# Nanobody design against L-fucose mutarotase

The target was a bacterial L-fucose mutarotase, an enzyme that interconverts the α and β forms of L-fucose.

Target sequence: MLKGISPLISPELLRFLMEMGHGDEIVFGDSNFPAASHAQRLVRADGHSITALLGAILPLFPLDYAVDYTAVLMVFRGDKEPDVWSKYKEILEIWSDGNKQFLTLPKPDFYERAKKAHCIVATSESEGFANMIIRKGVIRL

Starting nanobody (VHH) sequence: EVQLVESGGGLVQAGGSLRLSCVASGIDISNHVMAWYRQPPGNERDWVATIYREKTKYADSVKGRFTVSRDNAKNTLYLQMNSLEPEDTATYYCWDWASSIWGQGTLVTVSS

In silico complex, binder last:
């Protein structure tokens, strides 16, 4: 463990986060997401939710301000937005610039984008339609 | 074991002020994303404010009236609530994002 680094961030996850360049993407897959078959690089975070991982990662991860969305989510079906999406808006707000929104993609397009991501984190997130992609920006000192 | 314990709630008249406290144990809040939520009677929990180090964000309904802060030496999160309105009546909870842990809540009642 390191001071200032959450114990939720495994050594392998930290390595991938550090390796990512500007515009590289990382995927957080819920418990039903086909992470192992789609990943260029797979990290298992079994026993952890996407919201907990975001809380641990976002303090270290610069979101890309060059795009007009804070995260990419998978299109949901039904009349009500998934409950977890409101938590995503709340946590992403602190690090986003301006009035950015989510980019939503149909399932096939989400899967194709996930295959191009630097890595996929397999989680135990049980909320439906919780999959998320975030894009790394630049650290300006 | 992570624990969050809220206190400071009570009955206050409209226009009044209260300061809520959330004492944390099992984590060092100085490096955690911490938040306040509230649950009005008969309603779902609503986000109020988030803090990480020097960065803060607020729900529109409380902007300019509420201030989130922390005392790292006491491992304590605060919510200063000014110009309270009856619509602020709720049980207030602190939240640690990384551990996904809620406190037990503290009731704030704002009378008109």
């Amino acid at each position: 463990m390191l001071k200032g680094i959450s114990p939720l961030i495994s050594p392998e996850l930290l390595r991938f986060l550090m390796e990512m360049g500007h515009g590289d993407e990382i995927v957080f897959g819920d418990s039903n997401f086909p992470a192992a078959s789609h990943a260029q690089r797979l990290v298992r975070a079994d026993g952890h939710s996407i919201t907990a991982l975001l809380g641990a990662i976002l303090p270290l991860f610069p979101l890309d301000y060059a795009v007009d969305y804070t995260a990419v989510l998978m299109v949901f079906r039904g009349d009500k937005e998934p409950d977890v999406w409101s938590k995503y808006k709340e946590i992403l707000e602190i690090w986003s610039d301006g009035n950015k929104q989510f980019l939503t993609l149909p399932k096939p397009d989400f899967y194709e984008r996930a295959k191009k991501a630097h890595c996929i984190v397999a989680t135990s997130e049980s909320e439906g339609f919780a999959n998320m992609i975030i894009r790394k920006g630049v650290i300006r000192l | 074991e992570v624990q969050l314990v809220e206190s400071g709630g009570g009955l206050v008249q409209a226009g009044g002020s209260l300061r809520l406290s959330c004492v944390a144990s099992g984590i060092d809040i100085s490096n955690h994303v911490m938040a306040w939520y509230r649950q009005p009677p008969g309603n779902e929990r609503d986000w109020v404010a988030t803090i990480y180090r020097e960065k803060t964000k607020y729900a529109d309904s409380v902007k300019g009236r509420f201030t989130v802060s922390r005392d790292n030496a006491k491992n304590t999160l605060y919510l200063q609530m000014n110009s309270l309105e009856p619509e602020d009546t709720a049980t207030y909870y602190c939240w640690d994002w990384a551990s996904s842990i809620w406190g037990q809540g503290t009731l704030v009642t704002v009378s008109s």

The site spanned two helical stretches of the target, T51 to L60 and K87 to W95, with loops nearby. At the start, the binder's V33 and Y52 lay against target P59 and W95, and its T50, K55 and K57 against I94. Binder Y37 and W47 met target E90, while binder W97 rested on T51, K87 and I91. Numbering is sequential along each chain and follows no antibody scheme. All structures were computed, and every statement about binding is a prediction from a modeled interface, not a measurement.

Trial 1. V33N+S99A was predicted to boost binding over the starting design. In CDR1, V33 had packed against target P59 and W95, whereas N33 lay on G55 and hydrogen-bonded to its backbone. Position 99 made no lasting contact either way. The pose shifted: binder Y52 gained a bond to the target's G4 backbone, T50 reached target W95, W47 moved from E90 to I94, and K55 left I94. The new backbone bonds plausibly helped, though neither replacement was tested alone. Both were carried forward.

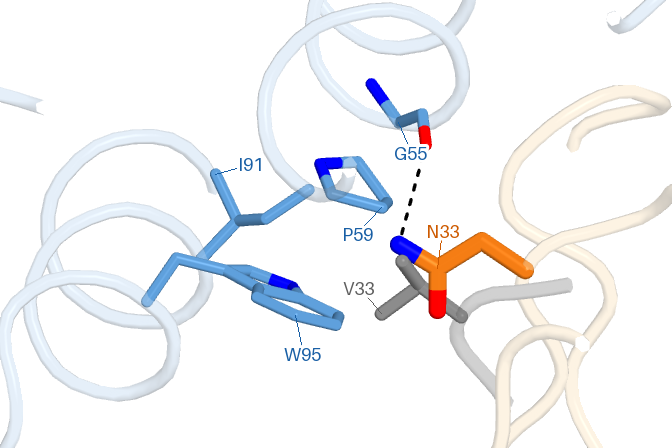
V33N beside target G55, P59, I91 and W95, with the old side chain gray, the new one orange and target residues blue. In every panel, a dashed line is a polar contact in that particular model; some don't hold up in repeat predictions, and the text doesn't count them.

Trial 2. With A98L+S100N, predicted binding diminished sharply against the best design so far. In CDR3, A98 had only grazed target L8 and A52, and S100 had grazed S49. The variant had no reliable pose and was discarded. Such faint contacts did not explain the loss or show which replacement caused it.

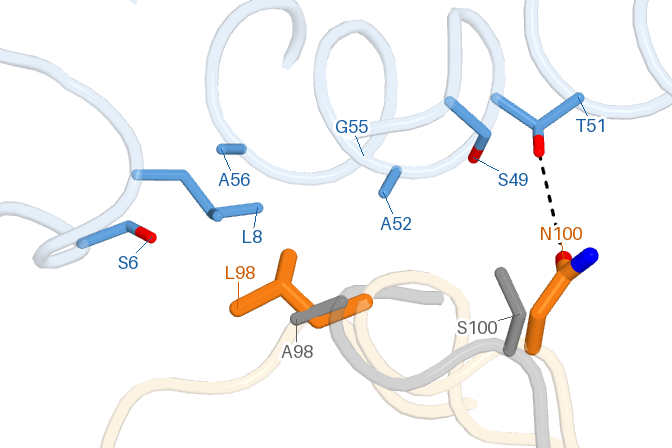
A98L+S100N near target L8, S49 and A52.

Trial 3. W95Q+W97F was predicted to diminish binding greatly. Both of these CDR3 tryptophans had packed on target K87, and W97 also on I91. No dependable pose remained, and the pair was dropped. Broad indole rings can cover the aliphatic part of a lysine and a neighboring isoleucine, so the smaller side chains may have covered too little.

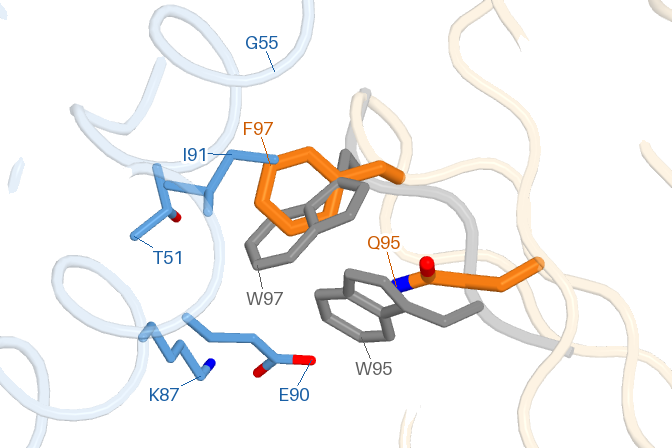
W95Q+W97F in the binder, near target K87 and I91.

Trial 4. Y52M brought a large predicted drop in binding and was not kept. The CDR2 tyrosine had bonded to the backbone of target G4 while packing on target P59 and W95. Methionine has neither a hydroxyl nor a flat ring, and the loss of both probably explained why the binder could no longer be placed with confidence.

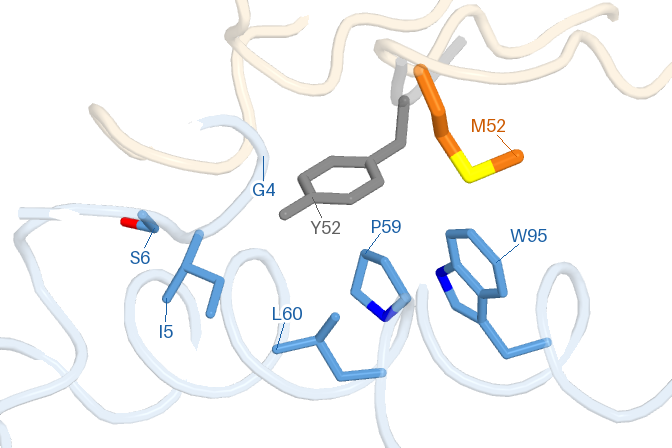
Y52M near target G4, P59 and W95.

Trial 5. Binding was predicted to diminish steeply with K55G, which was also set aside. In CDR2, K55 had hydrogen-bonded to the backbone of target P59 and lain against target W95. The variant's pose was uncertain. Glycine offers no long chain to pack and no amine to donate a bond, and it may also have loosened the loop.

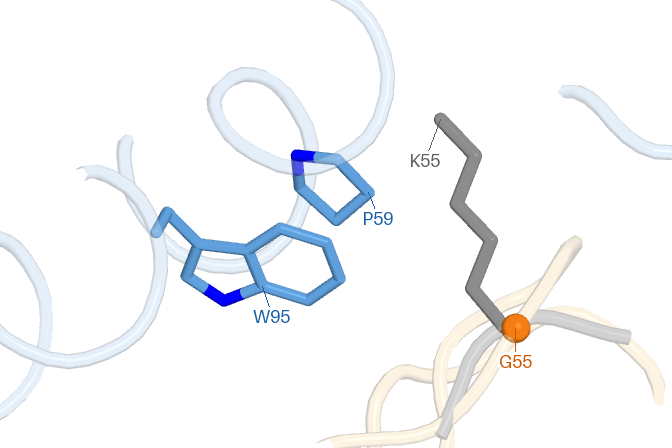
K55G near target P59 and W95, with the variant laid onto the earlier design's pose.

Trial 6. A98S was predicted to diminish binding, so alanine stayed. Where A98 had brushed target L8 and A52, serine also brushed S6, G55 and A56, but it neither packed firmly nor formed a hydrogen bond. An unpaired hydroxyl was probably a poor fit for this largely nonpolar patch.

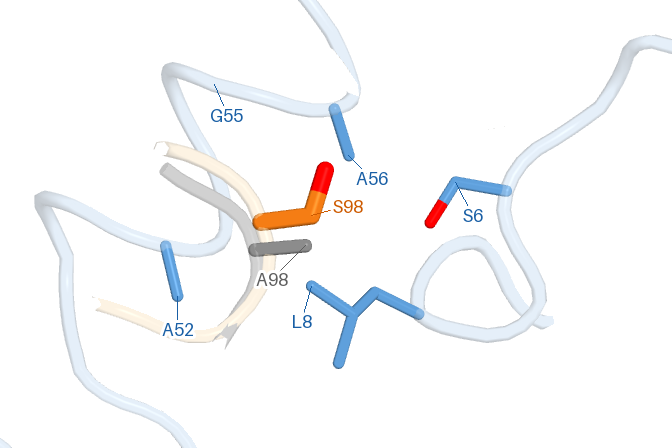
A98S near target S6, L8, A52, G55 and A56.

Trial 7. For N33I+W97R, the prediction was greatly diminished binding. Isoleucine could not reproduce the side-chain bond from N33 to the target's G55 backbone. Arginine put a positive charge where W97 had packed on target I91 and the likewise positive K87. Either could have accounted for the lack of a credible pose, and neither was kept.

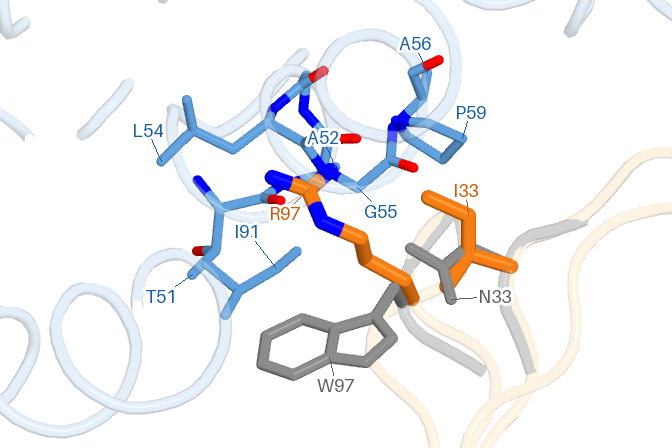
N33I+W97R near target G55, P59 and I91, with the variant laid onto the earlier design's pose.

Trial 8. R53D+E54T was predicted to boost binding. In CDR2, D53 packed on target G4 as arginine had, and position 54 stayed without a steady partner. Binder Y52 gained packing on target L60. An acid may have suited the nearby target K3 better than arginine did, but no salt bridge appeared and the contacts explained little of the gain. The pair joined the best design so far.

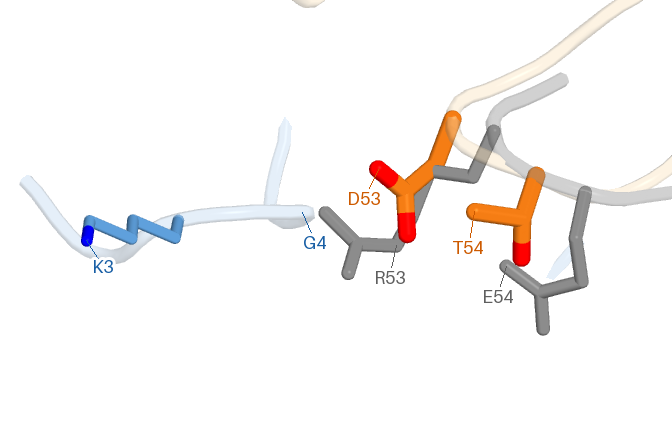
R53D+E54T near target K3 and G4.

Trial 9. N33Y+Y52D diminished predicted binding by a wide margin and was dropped. N33 had bonded to the target's G55 backbone. Y52 by then bonded to the backbone at both G4 and S6 and packed on S6, P59 and L60. The variant found no convincing pose. Tyrosine may have been too large at 33, and aspartate too short and too charged to stand in for the ring at 52.

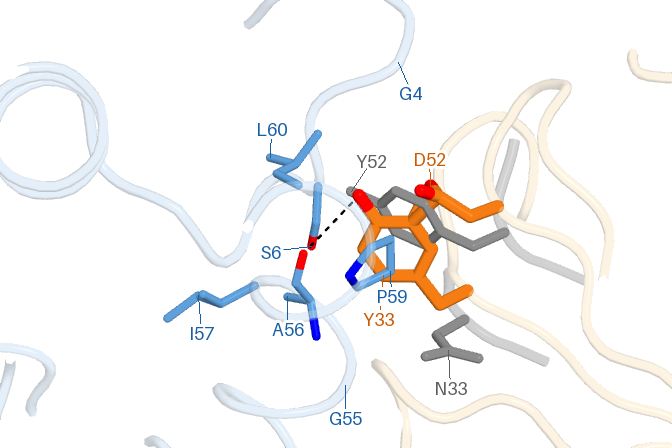
N33Y+Y52D near target G4, S6, G55, P59 and L60.

Trial 10. T50P+Y52R was likewise predicted to diminish binding severely. T50 had touched target I94 and W95 only lightly, but proline could have distorted the strand leading into CDR2. Arginine can donate hydrogen bonds, yet it may have lacked the shape that let Y52 bond to the G4 and S6 backbone while resting on P59. No trustworthy pose emerged, and both replacements were discarded.

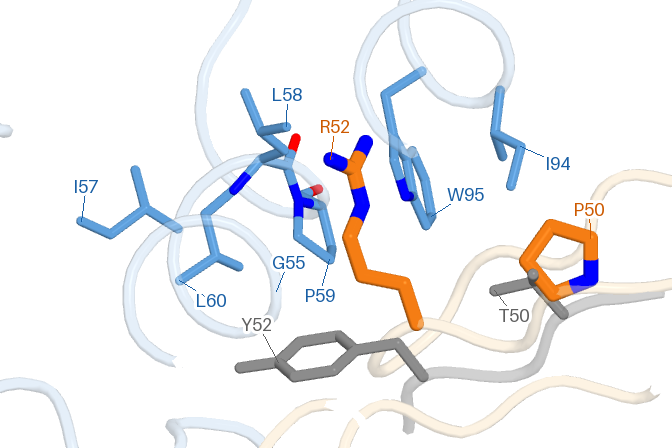
T50P+Y52R near target P59, L60, I94 and W95, with the variant laid onto the earlier design's pose.

Trial 11. Predicted binding fell heavily with T50K+D53E, which was not carried forward. Lysine put a long, charged chain where threonine had skimmed the hydrophobic target I94 and W95. Glutamate lengthened the acid that had packed on G4. The lysine seemed the likelier problem, but with two replacements and no reliable pose this remained an inference.

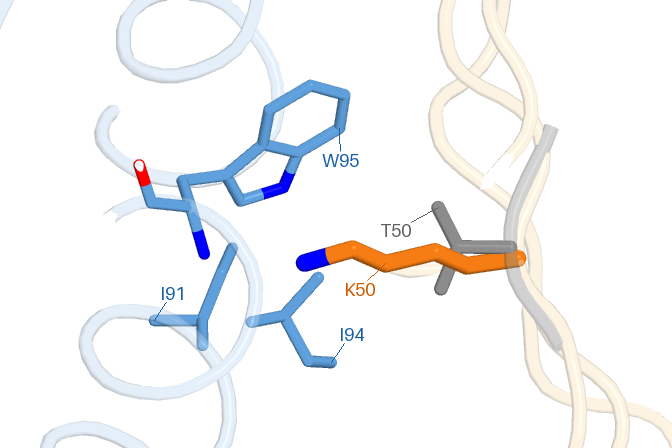
T50K near target I91, I94 and W95, with the variant laid onto the earlier design's pose.

Trial 12. Y52W was predicted to diminish binding greatly, so tyrosine stayed. Tryptophan packed on target G4, S6, P59 and W95, but the backbone bonds to G4 and S6 disappeared, as did the contact with L60. Binder D53 also came away from G4. This suggested that aromatic packing could not make up for tyrosine's well-placed hydroxyl.

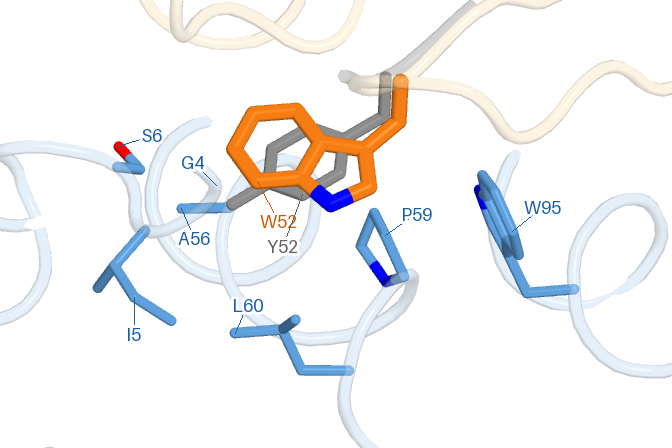
Y52W near target G4, S6, P59, L60 and W95.

Trial 13. A98M was predicted to boost binding and entered the best design so far. Alanine had by then packed only on target L8, whereas methionine covered S6, L8, G55 and A56. Binder W97 gained packing on E90, although Y52 lost L60 and D53 lost G4. A flexible, unbranched, nonpolar chain seemed to fill the space between the target's loop and helix. Leucine's branching might explain its different result, but it was only tried alongside S100N.

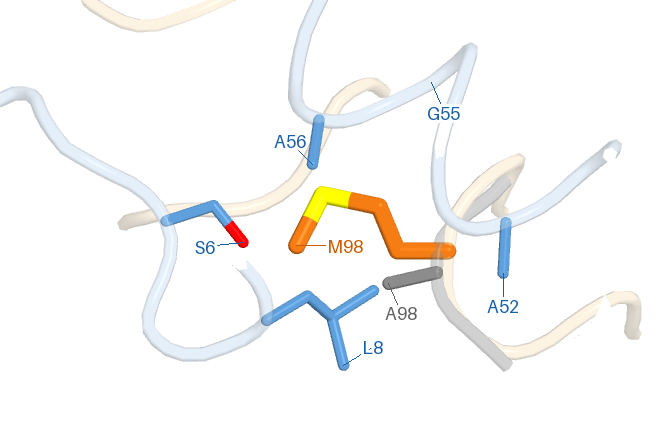
A98M near target S6, L8, A52, G55 and A56.

Trial 14. K55V+K57M gave a large predicted loss of binding and was dropped. K55 had bonded to the target's P59 backbone, K57 had formed a salt bridge with target D97 and packed on I94, and both had lain against target W95. The binder took a different pose, with M57 on target L105 and V55 lacking a steady contact. The lysines' charged tips had probably helped hold CDR2 in place.

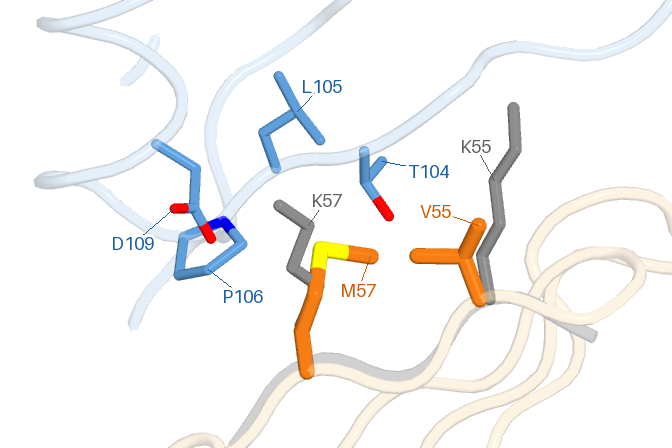
K55V+K57M near target T104, L105, P106 and D109, with the old binder laid onto the new pose.

Trial 15. W97Y was predicted to diminish binding sharply and was not kept. The tryptophan had spanned target T51, K87, E90 and I91, and with tyrosine the pose became uncertain. As the only replacement tested alone here, it suggested that a single aromatic ring was too small or the wrong shape for that surface.

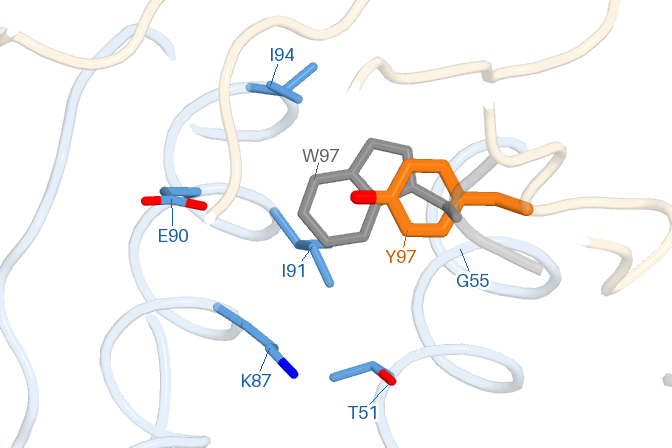
W97Y near target T51, K87, E90 and I91.

The best design overall came from trial 13 and carried V33N+R53D+E54T+A98M+S99A. It was predicted to bind far better than the start, with moderate confidence in the modeled interface.

Final sequence: EVQLVESGGGLVQAGGSLRLSCVASGIDISNHNMAWYRQPPGNERDWVATIYDTKTKYADSVKGRFTVSRDNAKNTLYLQMNSLEPEDTATYYCWDWMASIWGQGTLVTVSS

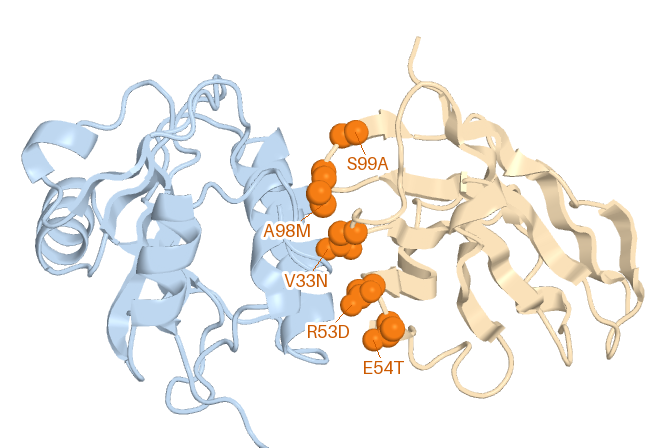
The final complex, with the target pale blue, the binder pale orange and side chains that differ from the start as orange spheres.

The predictions favored a binder that combined nonpolar packing with hydrogen bonds to the target's backbone. They favored tyrosine at binder 52 for the G4 and S6 backbone, lysine at 55 for the P59 backbone and, less directly, asparagine at 33 for G55 and lysine at 57 for target D97. In CDR3 they favored tryptophan at 97 across target T51, K87, E90 and I91, and methionine at 98 against S6, L8, G55 and A56. Binder Y37 bonded to target E90, W47 and T50 covered I94, and binder W95 rested on K87, though none of these was varied alone. D53, T54 and A99 arrived in favorable pairs but had no steady final contacts. The predictions argued against replacing Y52 or W97 even with another aromatic, removing the CDR2 lysines or placing serine at 98 and, more tentatively, against proline or lysine at 50.